Biochemist: This site on ZapA, a cell division protein from a Clostridiaceae bacterium, combines greasy helical surfaces with a strand's polar backbone. How can a 73-residue minibinder satisfy both?

Target: MEIKNKVTIKIAGTEYTVKGSEPEEYIHKLGFFVDKKMTQIMEKNSMLSTCMAAVLTALNIADDYMKAEEKNKALQDELEKTKKELAALKEENERISAENKILVSSNTQLQLELSKSESELREARKTFERFSNRNEGNKR

Starting binder: SVREKILKLLRLAAEAYAKAAGNGEPIDPFRSDDDDDDDDDGFLYIDPKDSGNPGEAAAVAVVLNVAYLAAKS

Folding the sequences together gives this model.
């Protein structure tokens, strides 16, 4: 069910009764916005009729809207670019993480092999010292 | 689309103003002067009983609707 509101607003010194489906508060806010814009343009150019001031105000509002749409599109494009860069970075992070896991495992295995080699060297040194001591003892 | 509606409103304003400058009266598509204007077409309408100068009222209606469409987008 739609309700049509009648709201009286004042624009550039003249009252207008506006009909629409928007809440009264919104229509008042819209009227205030338009009045402010028209007044600013008329202050900058005191020779403008109300009709010409309204036309110029409409052009300025449309220009602002179109520039904002261009910025919105540019931001959306940048967001999409950033999303792609984030996905690529996540993939690289996962690759590096997997490589790190492999390197940690390899490092652990090399440390184990080193410990084993050190133990074997230690045992070989003991055998050599035992053999060397027998020879010295035989000299007597 | 909102952009297309705004461009259409700007064209109407330019044509109406050109006719006023050339000899004709502005065209006001937003005057609500009959009883079957209950249809909601997404625009705001000005009550003709409250408006003074028809040319100014037409221009104000256009700027009001351009602002309305821009704000709703």
């Amino acid at each position: 069910m739609e309700i049509k509101n009648k709201v009286t607003i004042k624009i550039a010194g003249t009252e207008y009764t506006v009909k629409g489906s928007e809440p009264e508060e919104y229509i008042h806010k819209l009227g205030f916005f338009v009045d402010k814009k028209m007044t600013q343009i008329m202050e900058k150019n005191s020779m403008l009729s109300t009709c010409m001031a309204a036309v110029l105000t409409a052009l300025n509002i449309a220009d602002d809207y179109m520039k904002a749409e261009e910025k919105n599109k540019a931001l959306q494009d940048e967001l999409e670019k950033t999303k792609k860069e984030l996905a690529a970075l996540k993939e690289e992070n996962e690759r590096i993480s997997a490589e790190n896991k492999i390197l940690v495992s390899s490092n652990t295995q090399l440390q184990l092999e080193l410990s084993k080699s050190e133990s074997e060297l230690r045992e070989a040194r003991k055998t050599f010292e035992r053999f060397s001591n027998r020879n010295e003892g035989n000299k007597r | 689309s909102v952009r297309e509606k705004i461009l259409k409103l700007l064209r109407l304003a330019a044509e109406a103003y050109a006719k006023a400058a050339g000899n004709g009266e502005p065209i006001d598509p937003f005057r609500s002067d009959d009883d079957d204007d209950d249809d909601d077409d997404g625009f705001l309408y000005i009550d003709p009983k409250d408006s003074g100068n028809p040319g100014e009222a037409a221009a104000v209606a256009v700027v009001l609707n351009v602002a309305y469409l821009a704000a709703k987008s």

Structural biologist: It starts with two helices against the hydrophobic surface and a loop along the strand. Every structure and binding outcome here is computed rather than measured. Each mutant builds on the best design so far.

Biochemist: Binder Val2 touches target Tyr65, and Ser51 touches target Tyr16. Does putting threonine in place of Val2 and tyrosine in place of Ser51 damage the interface?

Structural biologist: No, predicted binding benefits, and both carry forward. Thr2 keeps its contact. Tyr51 meets target Tyr16 and hydrogen-bonds to the target Thr17 backbone, though binder Asp47 and Asp50 lose their bonds to Thr17. The tyrosine plausibly helps, but it isn't isolated.

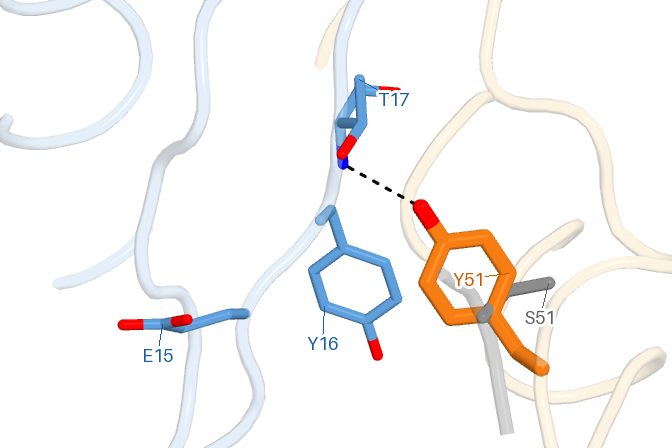
Tyrosine in place of Ser51 near target Glu15, Tyr16 and Thr17, with the old side chain gray, the new orange and target residues blue. Throughout, dashed lines are the polar contacts of just the one model drawn; the discussion ignores those that don't recur across predictions.

Biochemist: Binder Val60 contacts target Ile11 and Tyr16. Does isoleucine in its place raise, lower or preserve binding?

Structural biologist: It preserves predicted binding. The extra carbon reaches target Met38 without evident benefit, so valine stays.

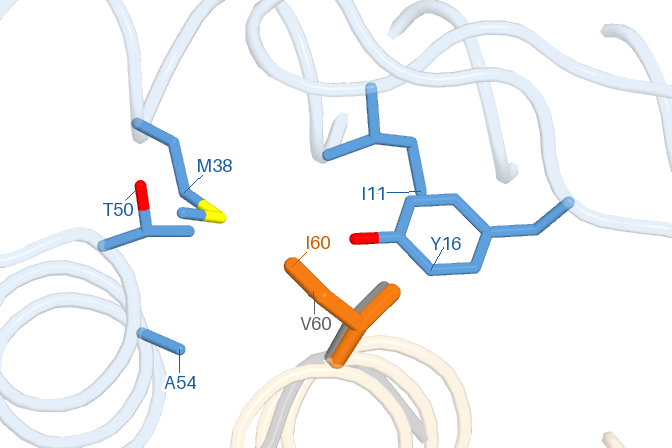
Isoleucine in place of Val60 near target Ile11, Tyr16 and Met38.

Biochemist: Is that isoleucine harmful or helpful alongside tyrosine in place of Ala20, which has no stable target contact?

Structural biologist: Neither, in the prediction, and neither is kept. Ile60 again reaches target Met38, while Tyr20 finds no partner.

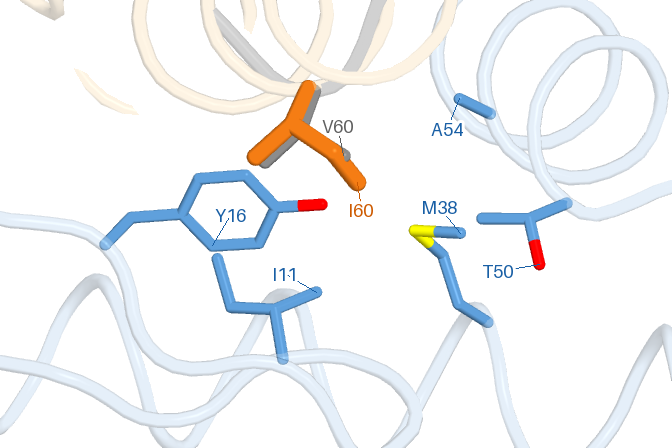
Isoleucine in place of Val60 beside target Ile11, Tyr16 and Met38.

Biochemist: Binder Phe43 grazes target Lys19, and Ala67 touches target Phe33. Is binding better or worse with valine in place of Phe43 and leucine in place of Ala67?

Structural biologist: It is expected to be similar, so both are dropped. Val43 stays peripheral. Leu67 adds target Leu30 and Ile61, while binder Leu64 trades target Val18 for Ile11 and Val34. The extra bulk may simply redistribute the packing.

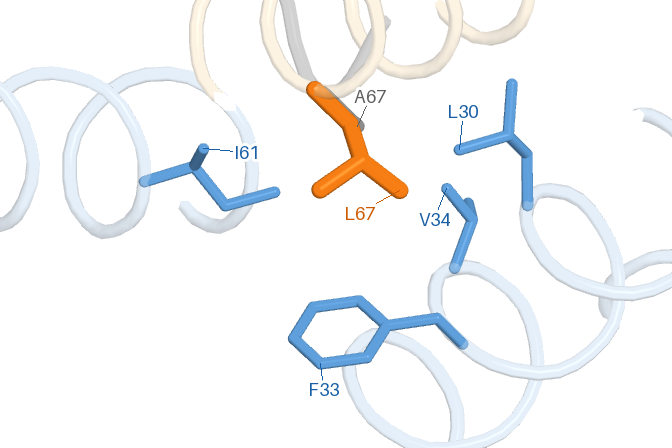
Leucine in place of Ala67 near target Leu30, Phe33 and Ile61.

Biochemist: Binder Tyr51 holds target Tyr16 and Thr17, while Leu64 meets target Ile9, Val18 and Leu30. What follows from phenylalanine in place of Tyr51 and isoleucine in place of Leu64?

Structural biologist: Reduced predicted binding, so neither stays. Phe51, lacking the hydroxyl, loses steady contact, although binder Asp47 regains its backbone bond. Ile64, branched nearer the backbone, touches only target Ile11. Either loss could be responsible.

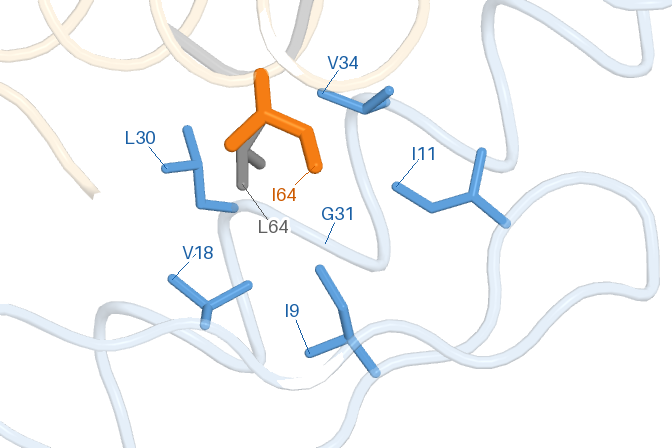
Isoleucine in place of Leu64 near target Ile9, Ile11, Val18 and Leu30.

Biochemist: Binder Ala59 touches target Cys51, whereas Glu25 and Asp35 have no steady partners. Do proline in place of Glu25, glutamate in place of Asp35 and leucine in place of Ala59 sacrifice strength?

Structural biologist: No, predicted strength improves, and all three join the best design so far. Leu59 spans target Cys51 and Val55, binder Tyr17 also reaches Val55, and binder Leu10 gains target Ala62. Fuller hydrophobic coverage is a likely reason, though Pro25 and Glu35, still without partners, could act indirectly.

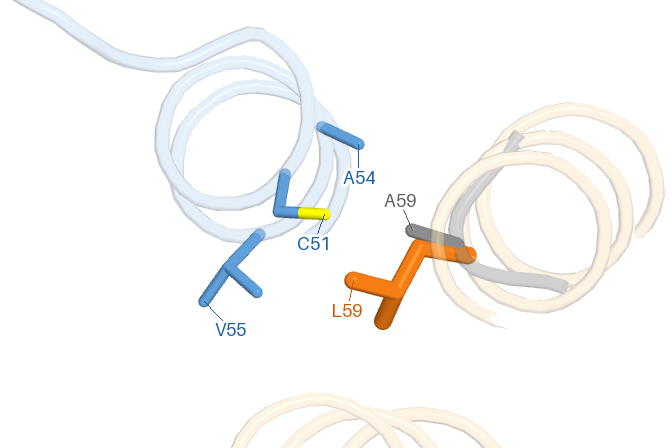
Leucine in place of Ala59 near target Cys51, Ala54 and Val55.

Biochemist: In this new background, does isoleucine in place of Val60, against target Ile11 and Tyr16, damage the interface?

Structural biologist: No, predicted binding holds. Reaching target Met38 again brings no advantage, and valine remains.

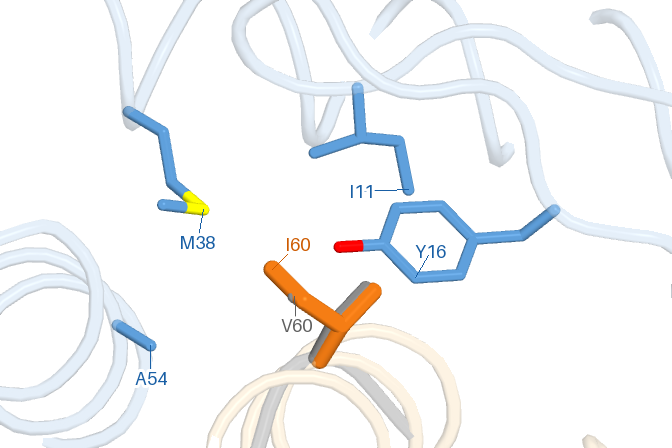
Isoleucine in place of Val60 among target Ile11, Tyr16, Met38 and Ala54.

Biochemist: Add isoleucine in place of Leu12, which lacks a target partner, to that Val60 mutation. Does binding rise, fall or hold?

Structural biologist: It holds in the model, and neither is adopted. Ile12 makes no contact, Ile60 reaches target Met38, and binder Ala67 picks up target Ile61. Valine seems sufficient at position 60.

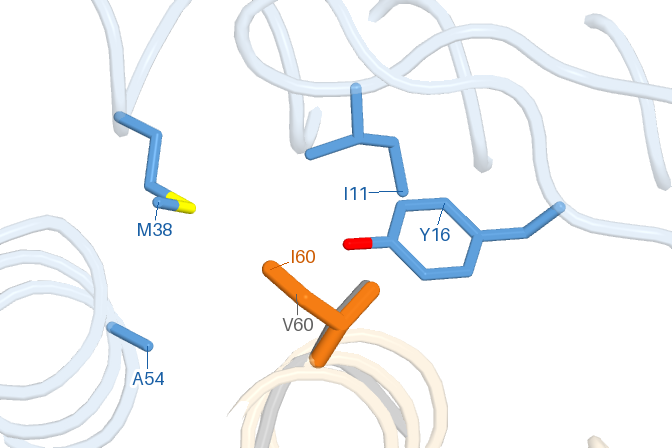
Isoleucine in place of Val60 next to target Ile11, Tyr16 and Met38.

Biochemist: Binder Leu10 covers target Ala58, Leu59 and Ala62, and Asp40 brushes target Glu2. Binder Glu56 touches target Thr50 and Cys51, hydrogen-bonding to the threonine. Are glutamate in place of Leu10, threonine in place of Asp40 and tyrosine in place of Glu56 harmful or helpful?

Structural biologist: Very harmful to predicted binding, so all are discarded. Glu10 and Thr40 have no steady contacts, and Tyr56 keeps both neighbours without the hydrogen bond. I suspect Glu10, since a carboxylate is costly to bury against hydrocarbon.

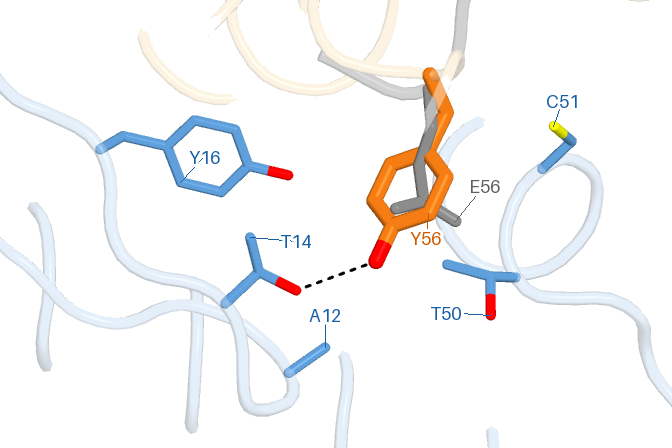
Tyrosine in place of Glu56 near target Tyr16, Thr50 and Cys51.

Biochemist: Binder Tyr51 engages target Tyr16 and Thr17, and Ala70 rests against target Tyr65. Is binding better or worse with threonine in place of Tyr51 and leucine in place of Ala70?

Structural biologist: Far worse, by prediction, and neither is retained. The binder has no reliable placement, so its contacts can't be read. Threonine may be too short to replace tyrosine, or leucine may crowd target Tyr65.

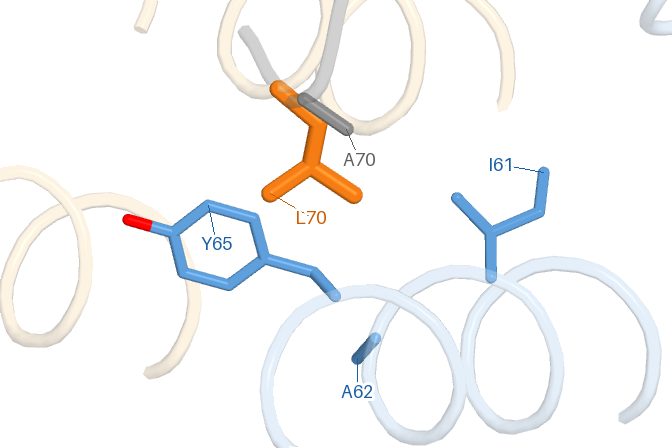
Leucine in place of Ala70 near target Ile61, Ala62 and Tyr65.

Biochemist: Binder Leu7 touches target Met66, Val60 meets target Ile11 and Tyr16, and Val63 sits against target Val34, Ala54 and Thr57. What comes of methionine in place of Leu7, alanine in place of Val60 and phenylalanine in place of Val63?

Structural biologist: Greatly reduced predicted binding, and all are dropped. Again the binder's position is uncertain. Phe63 might overfill its space and Ala60 leave a gap, but no mutation is separated from the others.

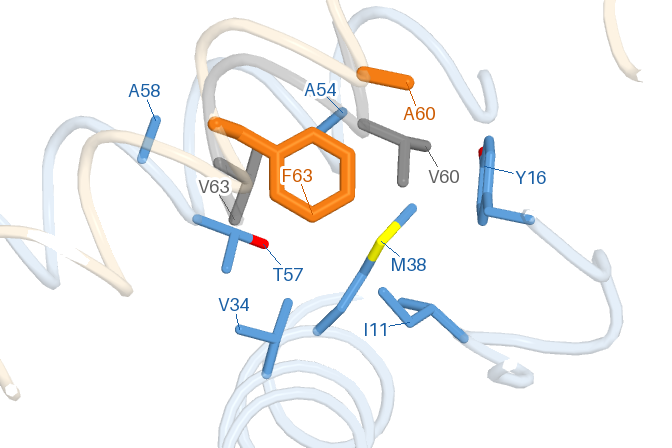
Phenylalanine in place of Val63 and alanine in place of Val60 near target Ile11, Tyr16, Val34, Ala54 and Thr57.

Biochemist: Does tyrosine in place of Glu56 alone, beside target Thr50 and Cys51, sacrifice strength?

Structural biologist: No, predicted strength is preserved, though glutamate stays. Tyrosine keeps both contacts, so the lost hydrogen bond looks dispensable. That points to Glu10, or possibly Thr40, in the earlier mutant containing Tyr56.

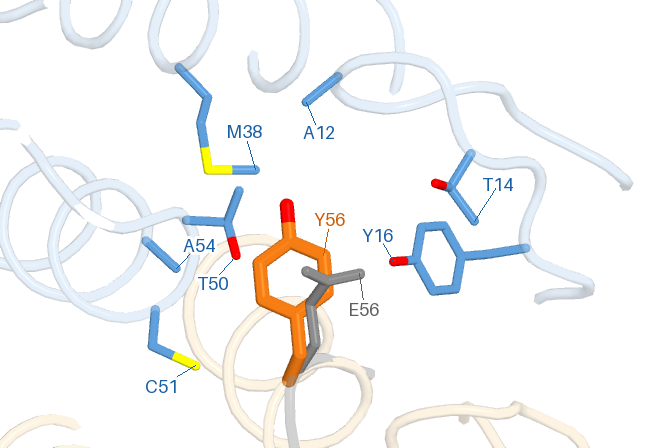
Tyrosine in place of Glu56 beside target Tyr16, Thr50 and Cys51.

Biochemist: Binder Ala16 has no steady target contact. Does isoleucine in its place damage the interface?

Structural biologist: No, predicted binding benefits, making this the best design so far. The contacts don't explain it: Ile16 has no target partner, and binder Glu56 loses its hydrogen bond to target Thr50. Better packing within the binder is only a guess.

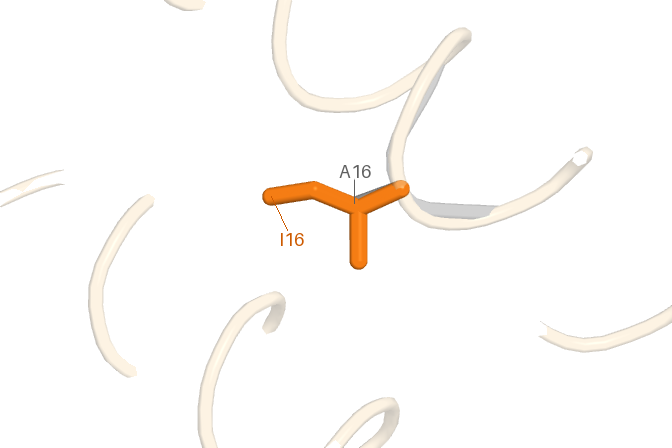
Isoleucine in place of Ala16, with no target residue close enough to draw.

Biochemist: Binder Pro48 has no partner, while Tyr68 lies against target Glu22, Tyr26 and Leu30, hydrogen-bonding to the glutamate. Do isoleucine in place of Pro48 and asparagine in place of Tyr68 raise, lower or preserve binding?

Structural biologist: They preserve it in the model and aren't kept. Ile48 remains unengaged. Asn68 still touches target Tyr26 and Leu30 and now hydrogen-bonds to Tyr26, perhaps compensating for the lost ring as nearby contacts rearrange.

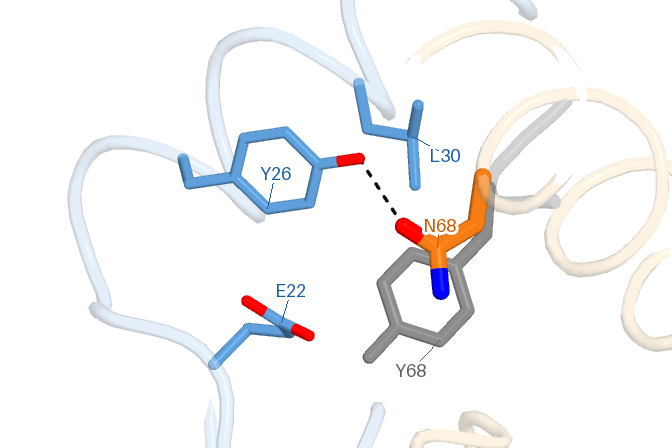
Asparagine in place of Tyr68 near target Glu22, Tyr26 and Leu30.

Biochemist: Binder Tyr17 covers target Cys51, Met52 and Val55. Binder Phe43 skims target Lys19, which Tyr45 touches and bonds to, backbone to backbone. Are arginine in place of Tyr17, leucine in place of Phe43 and proline in place of Tyr45 harmful or helpful?

Structural biologist: Harmful, the prediction says, so none survives. Arg17 loses target Cys51, Leu43 has no partner, and binder Leu44 releases target Ile27. Pro45 still touches Lys19 but loses the backbone bond, plausibly because proline has no amide hydrogen. The blame may be shared.

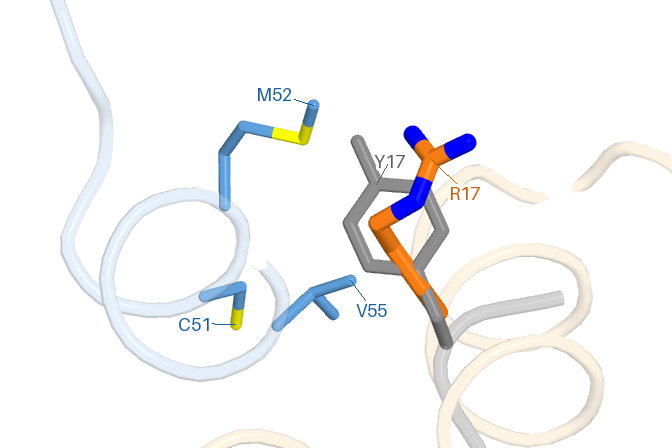
Arginine in place of Tyr17 near target Cys51, Met52 and Val55.

Biochemist: Binder Phe43 just reaches target Lys19, and Lys49 and Ala61 lack partners. Is binding better or worse with tyrosine in place of Phe43, glutamate in place of Lys49 and serine in place of Ala61?

Structural biologist: Predicted binding is similar, so they are left out. None makes steady target contact, which probably explains the tolerance.

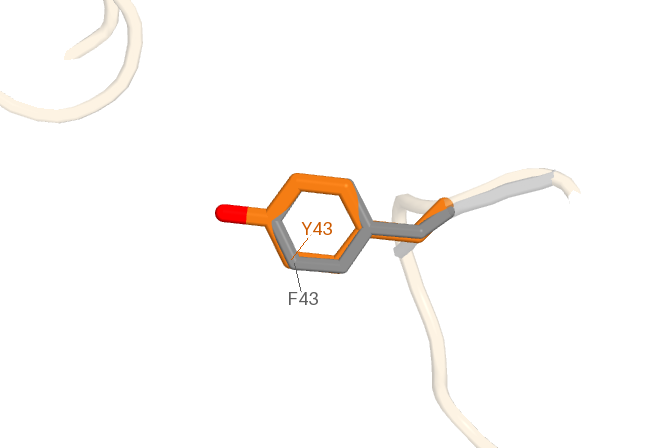
Tyrosine in place of Phe43, with no target residue near enough to draw.

Biochemist: Which design is best overall?

Structural biologist: The one carrying Thr2, Ile16, Pro25, Glu35, Tyr51 and Leu59. Its modelled interface is confident, and it is predicted to bind far better than the start.

Final binder: STREKILKLLRLAAEIYAKAAGNGPPIDPFRSDDEDDDDDDGFLYIDPKDYGNPGEAALVAVVLNVAYLAAKS

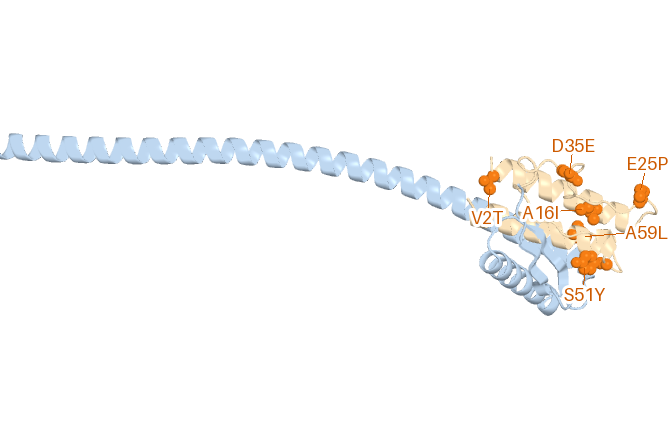
The final complex, with the target pale blue, the binder pale orange and side chains that differ from the start as orange spheres.

Biochemist: So what does this target want?

Structural biologist: The predictions favor hydrophobic coverage of its helices: binder Leu10 against target Ala58, Leu59 and Ala62, and binder Tyr17 and Leu59 over target Cys51 and Val55. They favor valine or isoleucine at binder position 60, compact Val63, and Leu64 reaching target Ile9, Val18 and Leu30. Along the strand, they favor Tyr51, with both ring and hydroxyl, and a backbone at position 45 able to bond with target Lys19. Ile16 helps for unexplained reasons, while binder positions 43, 56 and 68 look tolerant.

Avoid charge at binder positions 10 and 17, proline at 45, shrinking 60, removing Tyr51, and bulk at 63 or 70. Those cautions are inferences, since each comes from mutations made together.